Q: The target is the tellurium resistance protein TerD from Serratia marcescens: MSVSLSKGGNVSLSKAAPSMKNVLVGLGWDARSTDGQDFDLDASAFLLASNGKVRGDSDFIFYNNLTSSDGSVTHTGDNRTGEGDGDDESLKIKLDAVPSEVDKIIFVVTIHDAQARRQSFGQVSGAFIRLVNDDNQTEVARYDLTEDASTETAMLFGELYRHNGEWKFRAVGQGYAGGLASVCAQYGINAS

The starting design is a 63-residue minibinder: SEEEQEDQVILAMANMHERNMAAARAKGEDSPEAKEKKMESFVAMFEGEKAREKLREEIRRRQ

In silico complex, binder last:
């Protein structure tokens, strides 16, 4: 029943899971490197207004800011629970609680300490983002990472966005030179 | 400029770290050793030695 997405593909959540209110966004990867240090990836989310920017720095959700101010998006932390198919990190989203000002939620993964380890997404295998209907634990959609972001250390895996009053999910797979700091700058994180 | 945007990100990250340290201080988890460990863990999530050093300098300046 899960929709397997290619880069750039999308799916309507109201069609794929009509009554879904609680979404688990699972992100996974193969942490074992054949030739070097294991990969240590961190997942984060940005809640973006219609201008494509966060409303404030609290809309950047990561291990050091686990829950959006409105409670709609929660990072589950570093707890790998051993639940089945190997999500390494996850976020939970209460779709009905997402404020109307938020136009989309993007999910970014970064490689911890990548420069020191000489690592990039081109070396990572088994990376994916998937959506689970948290109300019944059914996978709704999945995107497996391709090699297109082979030299970057931060990657936008996918996004939830509003379209004609409905939520949709898009597989993105876009890398960012400059890592997480570049992503933060692009999406409006600043001190003001 | 691009450098000004990067500096604004560094300042925003330092603000977030400062809020976290206020919570740690309220719990009594702010020994010099704990502060340094928390700072280094936080800084490590950002790539680029220049960005890390700027962030360290800003965090330490506020302490």
């Amino acid at each position: 029943m899960s929709v397997s997405l290619s880069k750039g593909g999308n799916v309507s959540l109201s069609k794929a899971a009509p009554s879904m209110k609680n979404v688990l966004v699972g992100l996974g990867w193969d942490a074992r490197s054949t030739d070097g240090q294991d990969f240590d990836l961190d997942a984060s989310a940005f809640l973006l207004a219609s201008n494509g920017k966060v409303r404030g720095d609290s809309d950047f959700i990561f291990y050091n800011n686990l829950t959006s101010s409105d409670g709609s998006v929660t990072h589950t932390g570093d707890n790998r629970t051993g639940e089945g198919d190997g999500d390494d990190e996850s976020l939970k989203i209460k779709l009905d609680a997402v404020p109307s000002e938020v136009d989309k939620i993007i999910f970014v993964v970064t490689i911890h300490d990548a420069q020191a380890r000489r690592q990039s997404f081109g070396q990572v295998s088994g990376a994916f983002i998937r959506l689970v209907n948290d109300d019944n634990q059914t996978e709704v959609a999945r995107y497996d990472l391709t090699e297109d972001a082979s030299t970057e250390t931060a990657m936008l895996f996918g996004e939830l966005y509003r379209h004609n009053g409905e939520w949709k999910f898009r597989a993105v797979g876009q890398g960012y030179a400059g890592g997480l700091a570049s992503v933060c700058a692009q999406y409006g994180i600043n001190a003001s | 400029s691009e450098e000004e945007q990067e500096d604004q990100v560094i300042l925003a990250m330092a603000n977030m770290h400062e809020r976290n340290m206020a919570a740690a201080r309220a719990k009594g988890e702010d020994s010099p050793e704990a502060k340094e460990k928390k700072m280094e863990s936080f800084v490590a999530m950002f790539e680029g030695e220049k960005a890390r050093e700027k962030l360290r300098e800003e965090i330490r300046r506020r302490q």

Where does it sit?

A: Its first two helices and the following loop cover the target's Phe60, Phe62 and the helix around Leu180 to Ala185. Polar target residues, including Asp57, Asn64, Asp113 and Asn190, complete the site. All structures and binding effects here, however plausible, are computed rather than measured.

Q: What happens when the binder has glutamate in place of Ala26, arginine in place of Met39 and proline in place of Ala44?

A: Of the old residues, only Ala44 reaches the target, grazing His112 and Asp113. The modelled interface improves greatly, and this variant becomes the current lead. Pro44 rests against the target's His112, and the binder's Ser41 gains a hydrogen bond to target Asn64, though some contacts elsewhere disappear. Proline may reseat the second helix, but no single mutation can take the credit.

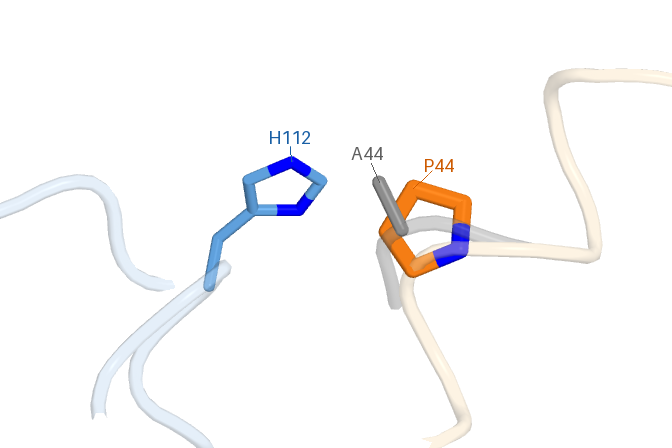
Proline (orange) in place of Ala44 (gray), beside the target's His112 (blue). Each close-up shows one of several predicted models, with close polar atoms joined by dashes; only those that persist from model to model count as bonds in the text.

Q: And tyrosine in place of Met45?

A: Met45 lies against the target's Phe60, Phe62 and Leu180, sharing a backbone hydrogen bond with Ala181. The variant is a far poorer predicted binder, so methionine stays. Tyrosine keeps those contacts and adds target Tyr63, but the binder's Val9, Met13 and Met16 each lose one. The rigid ring probably shifts the first helix where flexible methionine could adapt.

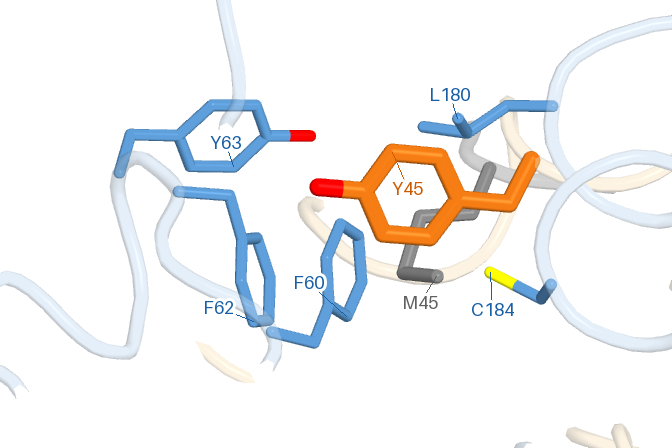
Tyrosine in place of Met45, among the target's Phe60, Phe62, Tyr63 and Leu180.

Q: What about phenylalanine in place of Met13, with glutamate in place of Ala23?

A: Met13 touches the target's Phe60, while Ala23 has no lasting contact. The modelled interface deteriorates sharply, and neither mutation is kept. Phe13 additionally reaches target Leu180 and Cys184, but the salt bridge from binder Arg19 to target Asp57 breaks. Crowding by the ring is plausible, although Glu23 could contribute.

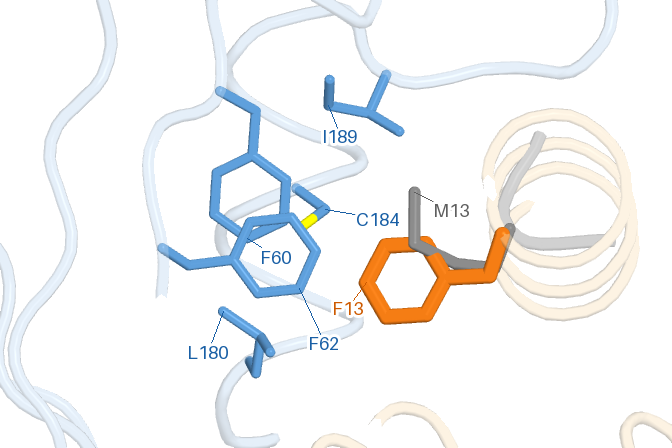
Phenylalanine in place of Met13, near the target's Phe60, Leu180 and Cys184.

Q: Suppose there is leucine in place of Gln5, asparagine in place of Glu47 and lysine in place of Arg61?

A: Gln5 skims the target's Ala185, and Arg61 makes no stable contact. Glu47 lies along target Gln115, Gly178 and Gly179, hydrogen bonding to Thr153 and the Gly179 backbone. Predicted binding is essentially unchanged, and the current lead stands. Leu5 also just skims the target, and the shorter Asn47 loses both hydrogen bonds. Those bonds may be worth little, perhaps because water competes for them.

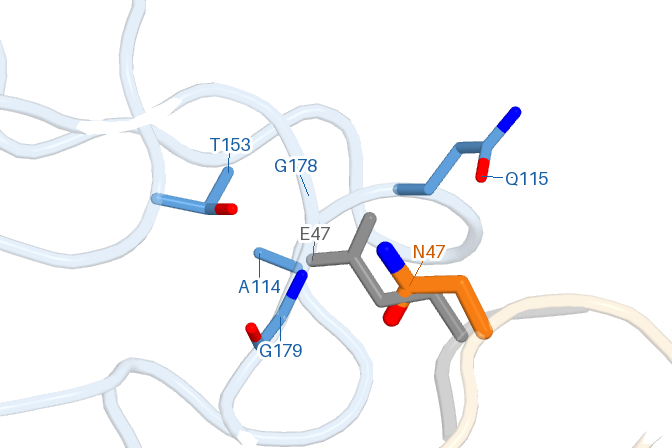
Asparagine in place of Glu47, with the target's Gln115, Thr153, Gly178 and Gly179.

Q: How about valine in place of Lys35 and glutamate in place of Lys50?

A: Neither lysine touches the target consistently. This variant is predicted to bind more tightly and becomes the current lead. The new residues make no steady contact either, so the contacts don't explain the gain.

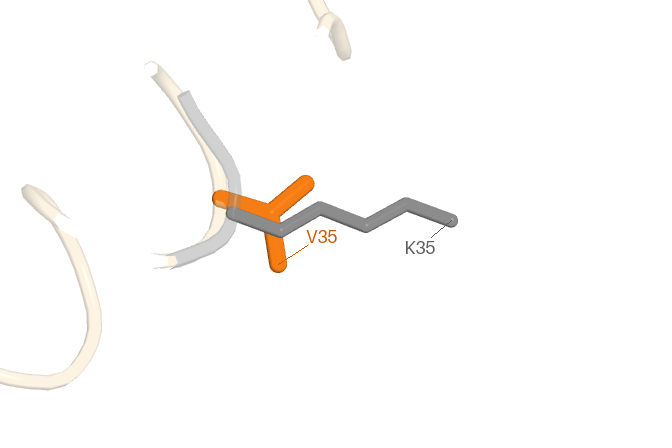
Valine in place of Lys35, with no target residue near enough to draw.

Q: What comes of isoleucine in place of Val9 and asparagine in place of Lys38?

A: Val9 sits against the target's Ala181, Cys184 and Ala185, and Lys38 brushes target Asn64. The modelled interface is about as good as before, and neither mutation is adopted. Ile9 also reaches target Ile189, while binder Ala12 leaves target Asn190, possibly an even trade.

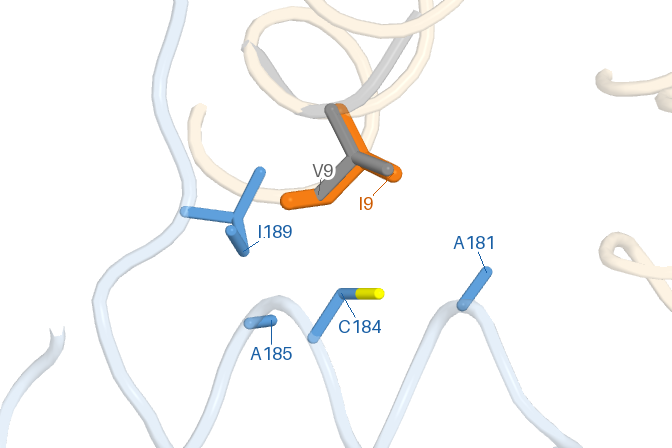
Isoleucine in place of Val9, by the target's Ala181, Cys184, Ala185 and Ile189.

Q: And asparagine in place of Pro44?

A: Pro44 leans on the target's His112. The result is a better predicted binder, which takes over as the current lead. Asn44 keeps that contact, and binder Lys38 gains a hydrogen bond to target Asn64. Asparagine restricts the backbone less than proline, which may let the helix settle more favorably.

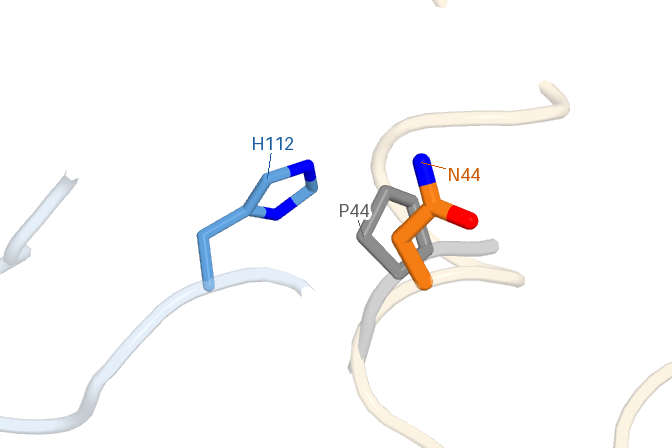
Asparagine in place of Pro44, next to the target's His112.

Q: What does glutamine in place of Asn20 do?

A: Asn20 hydrogen bonds to the backbone of the target's Asn64. The variant is predicted to bind more weakly and is dropped. Gln20 preserves the bond, but binder Lys38 loses its own to Asn64. The binder's Met45 also shifts toward target Cys184, giving up Phe62 and its hydrogen bond with Ala181. Making the same bond with a longer side chain apparently displaces the binder.

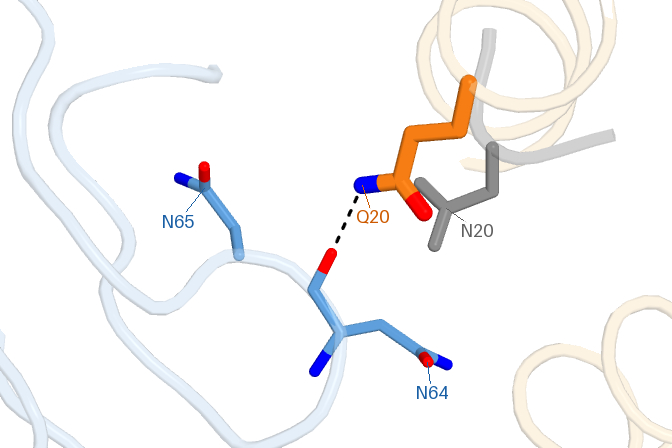
Glutamine in place of Asn20, beside the target's Asn64 and Asn65.

Q: What if the binder has phenylalanine in place of Met13, proline in place of Asn44 and serine in place of Gly48?

A: Met13 meets the target's Phe60 and Asn44 its His112, while Gly48 has no regular partner. The modelled interface deteriorates greatly, leaving the current lead in place. Phe13 adds target Cys184, Pro44 retains His112, and Ser48 grazes Gln115. Binder Met45 loses target Phe60, suggesting competition for space with the new ring, though the three effects cannot be separated.

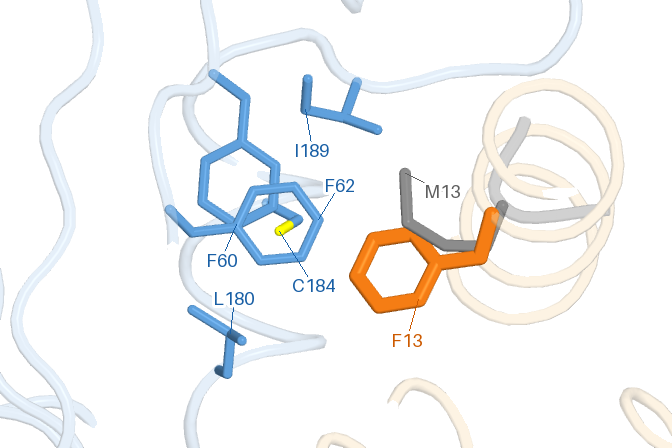
Phenylalanine in place of Met13, with the target's Phe60, Phe62 and Cys184.

Q: And alanine in place of Val43, together with proline in place of Asn44?

A: Val43 lacks a steady contact, and Asn44 touches the target's His112. This is a poorer predicted binder and is set aside. Proline still meets His112, but hydrogen bonds from binder Lys38 to target Asn64 and from binder Glu47 to target Gly179 vanish. Undoing the earlier gain at position 44 could be explanation enough, so the role of Ala43 is unclear.

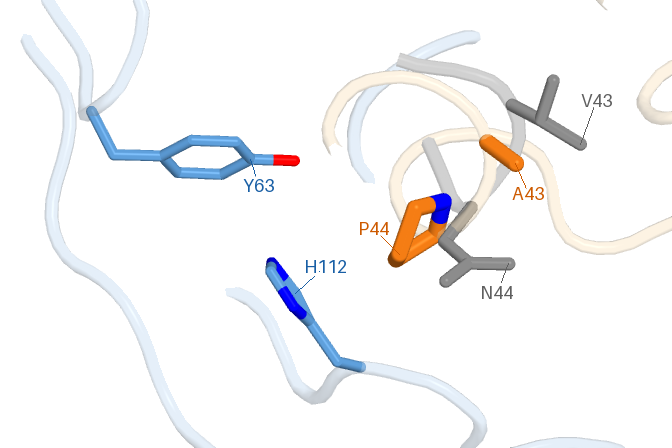
Proline in place of Asn44 and alanine in place of Val43, near the target's Tyr63 and His112.

Q: How does asparagine in place of Met16 fare?

A: Met16 spans the target's Asp57, Phe62 and Asn65. The variant is predicted to bind far more weakly, so Met16 remains. No reliable arrangement of the complex emerges, leaving the new contacts unknown. A short polar side chain probably cannot cover Phe62 as methionine does.

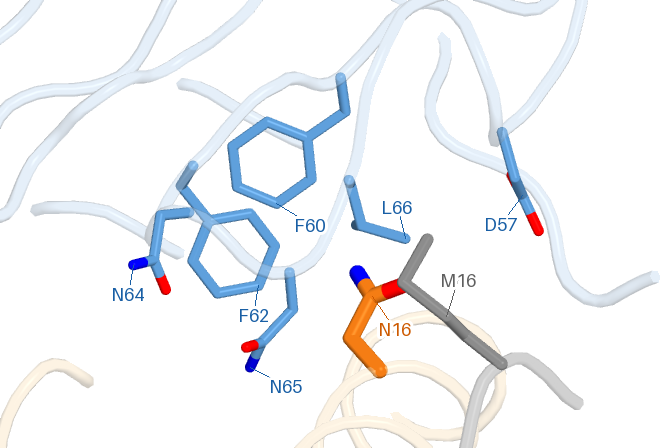
Asparagine in place of Met16, with the target's Asp57, Phe62 and Asn65.

Q: What about lysine in place of Gln8, glutamate in place of Asn20 and glutamate in place of Ser41?

A: Gln8 touches the target's Asn190 and bonds to its Ala191 backbone. Asn20 and Ser41 both hydrogen bond to target Asn64, and Ser41 also to Tyr63. The modelled interface deteriorates markedly, and all three mutations are discarded. Lys8 keeps the same partners and Glu41 holds Tyr63, but neither glutamate bonds to Asn64. Their charged side chains cannot donate hydrogen bonds, a likely cause, though no mutation is isolated here.

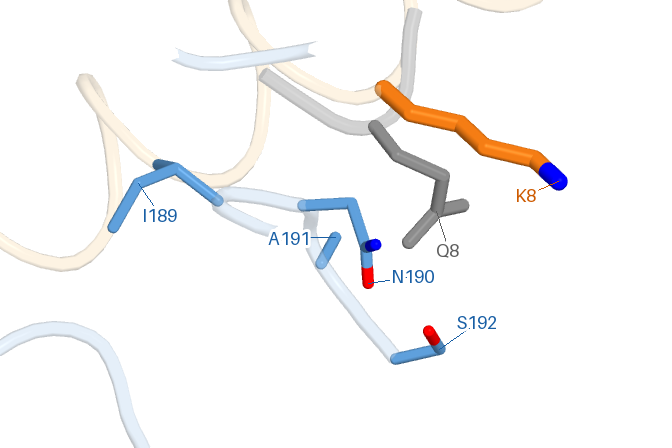
Lysine in place of Gln8, alongside the target's Ile189, Asn190, Ala191 and Ser192.

Q: And tyrosine in place of Met16, histidine in place of Ser41 and arginine in place of Met45?

A: The methionines share the target's Phe62, among other contacts, and Ser41 bonds to its Tyr63 and Asn64. This much poorer predicted binder is not kept. Tyr16 adds target Phe60 and a bond to the Asp57 backbone, while His41 loses steady contact. Arg45 forms a salt bridge with target Asp42 and bonds to Tyr63 and His112, but abandons Phe60, Phe62 and Leu180. The new polar contacts seemingly cannot repay that loss.

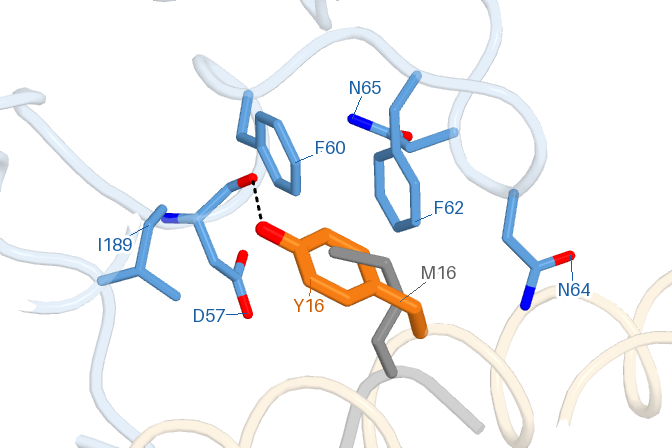
Tyrosine in place of Met16, among the target's Asp57, Phe60, Phe62 and Asn65.

Q: What happens with phenylalanine in place of Met13 and proline in place of Asn44?

A: The old residues contact the target's Phe60 and His112, respectively. The variant is predicted to bind much more weakly, and the current lead holds. Phe13 again adds target Cys184, Pro44 only brushes His112, and binder Met16 loses target Asn65, as in every Phe13 variant. Proline alone carries a smaller penalty, which points to the ring as an added burden.

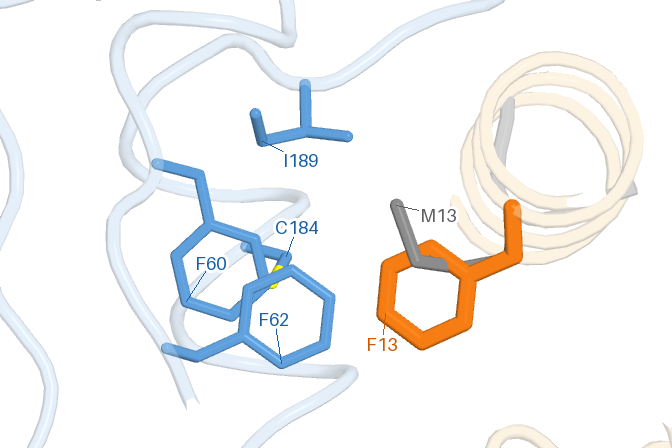
Phenylalanine in place of Met13, by the target's Phe60, Phe62, Cys184 and Ile189.

Q: Which design is best overall?

A: The one carrying Glu26, Val35, Arg39, Asn44 and Glu50. It has a confidently modelled interface and is a far better predicted binder than the start: SEEEQEDQVILAMANMHERNMAAAREKGEDSPEAVEKKRESFVNMFEGEEAREKLREEIRRRQ

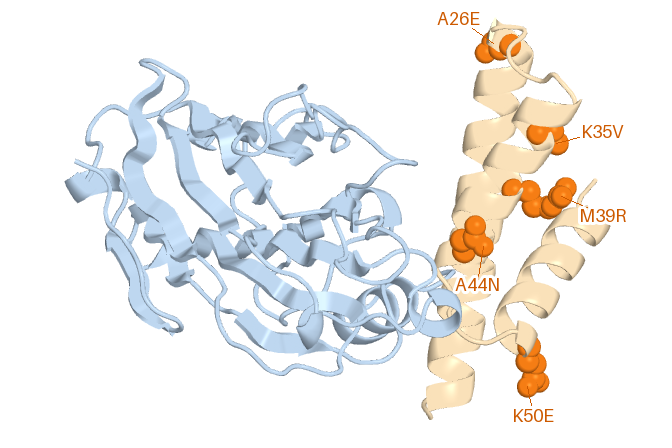
The final complex, with the target pale blue, the binder pale orange and side chains that differ from the start as orange spheres.

Q: So what does this target want from a binder?

A: The predictions favor flexible, hydrophobic methionines at binder positions 13, 16 and 45, covering the target's Phe60 and Phe62. Nearby, they favor compact polar residues: Asn20 and Ser41 bonding to target Asn64, and asparagine over proline at 44, against target His112. Binder position 9 appears to accept valine or isoleucine, and Glu47 seems replaceable.

They argue against aromatic rings at 13 or 45, a short polar residue at 16 and longer side chains at 20. Larger residues at 41 and charge at 45 also look unfavorable, though these appear only alongside other mutations. Extra contacts are a poor guide here, since variants that gain them while disturbing their neighbors are often poorer predicted binders.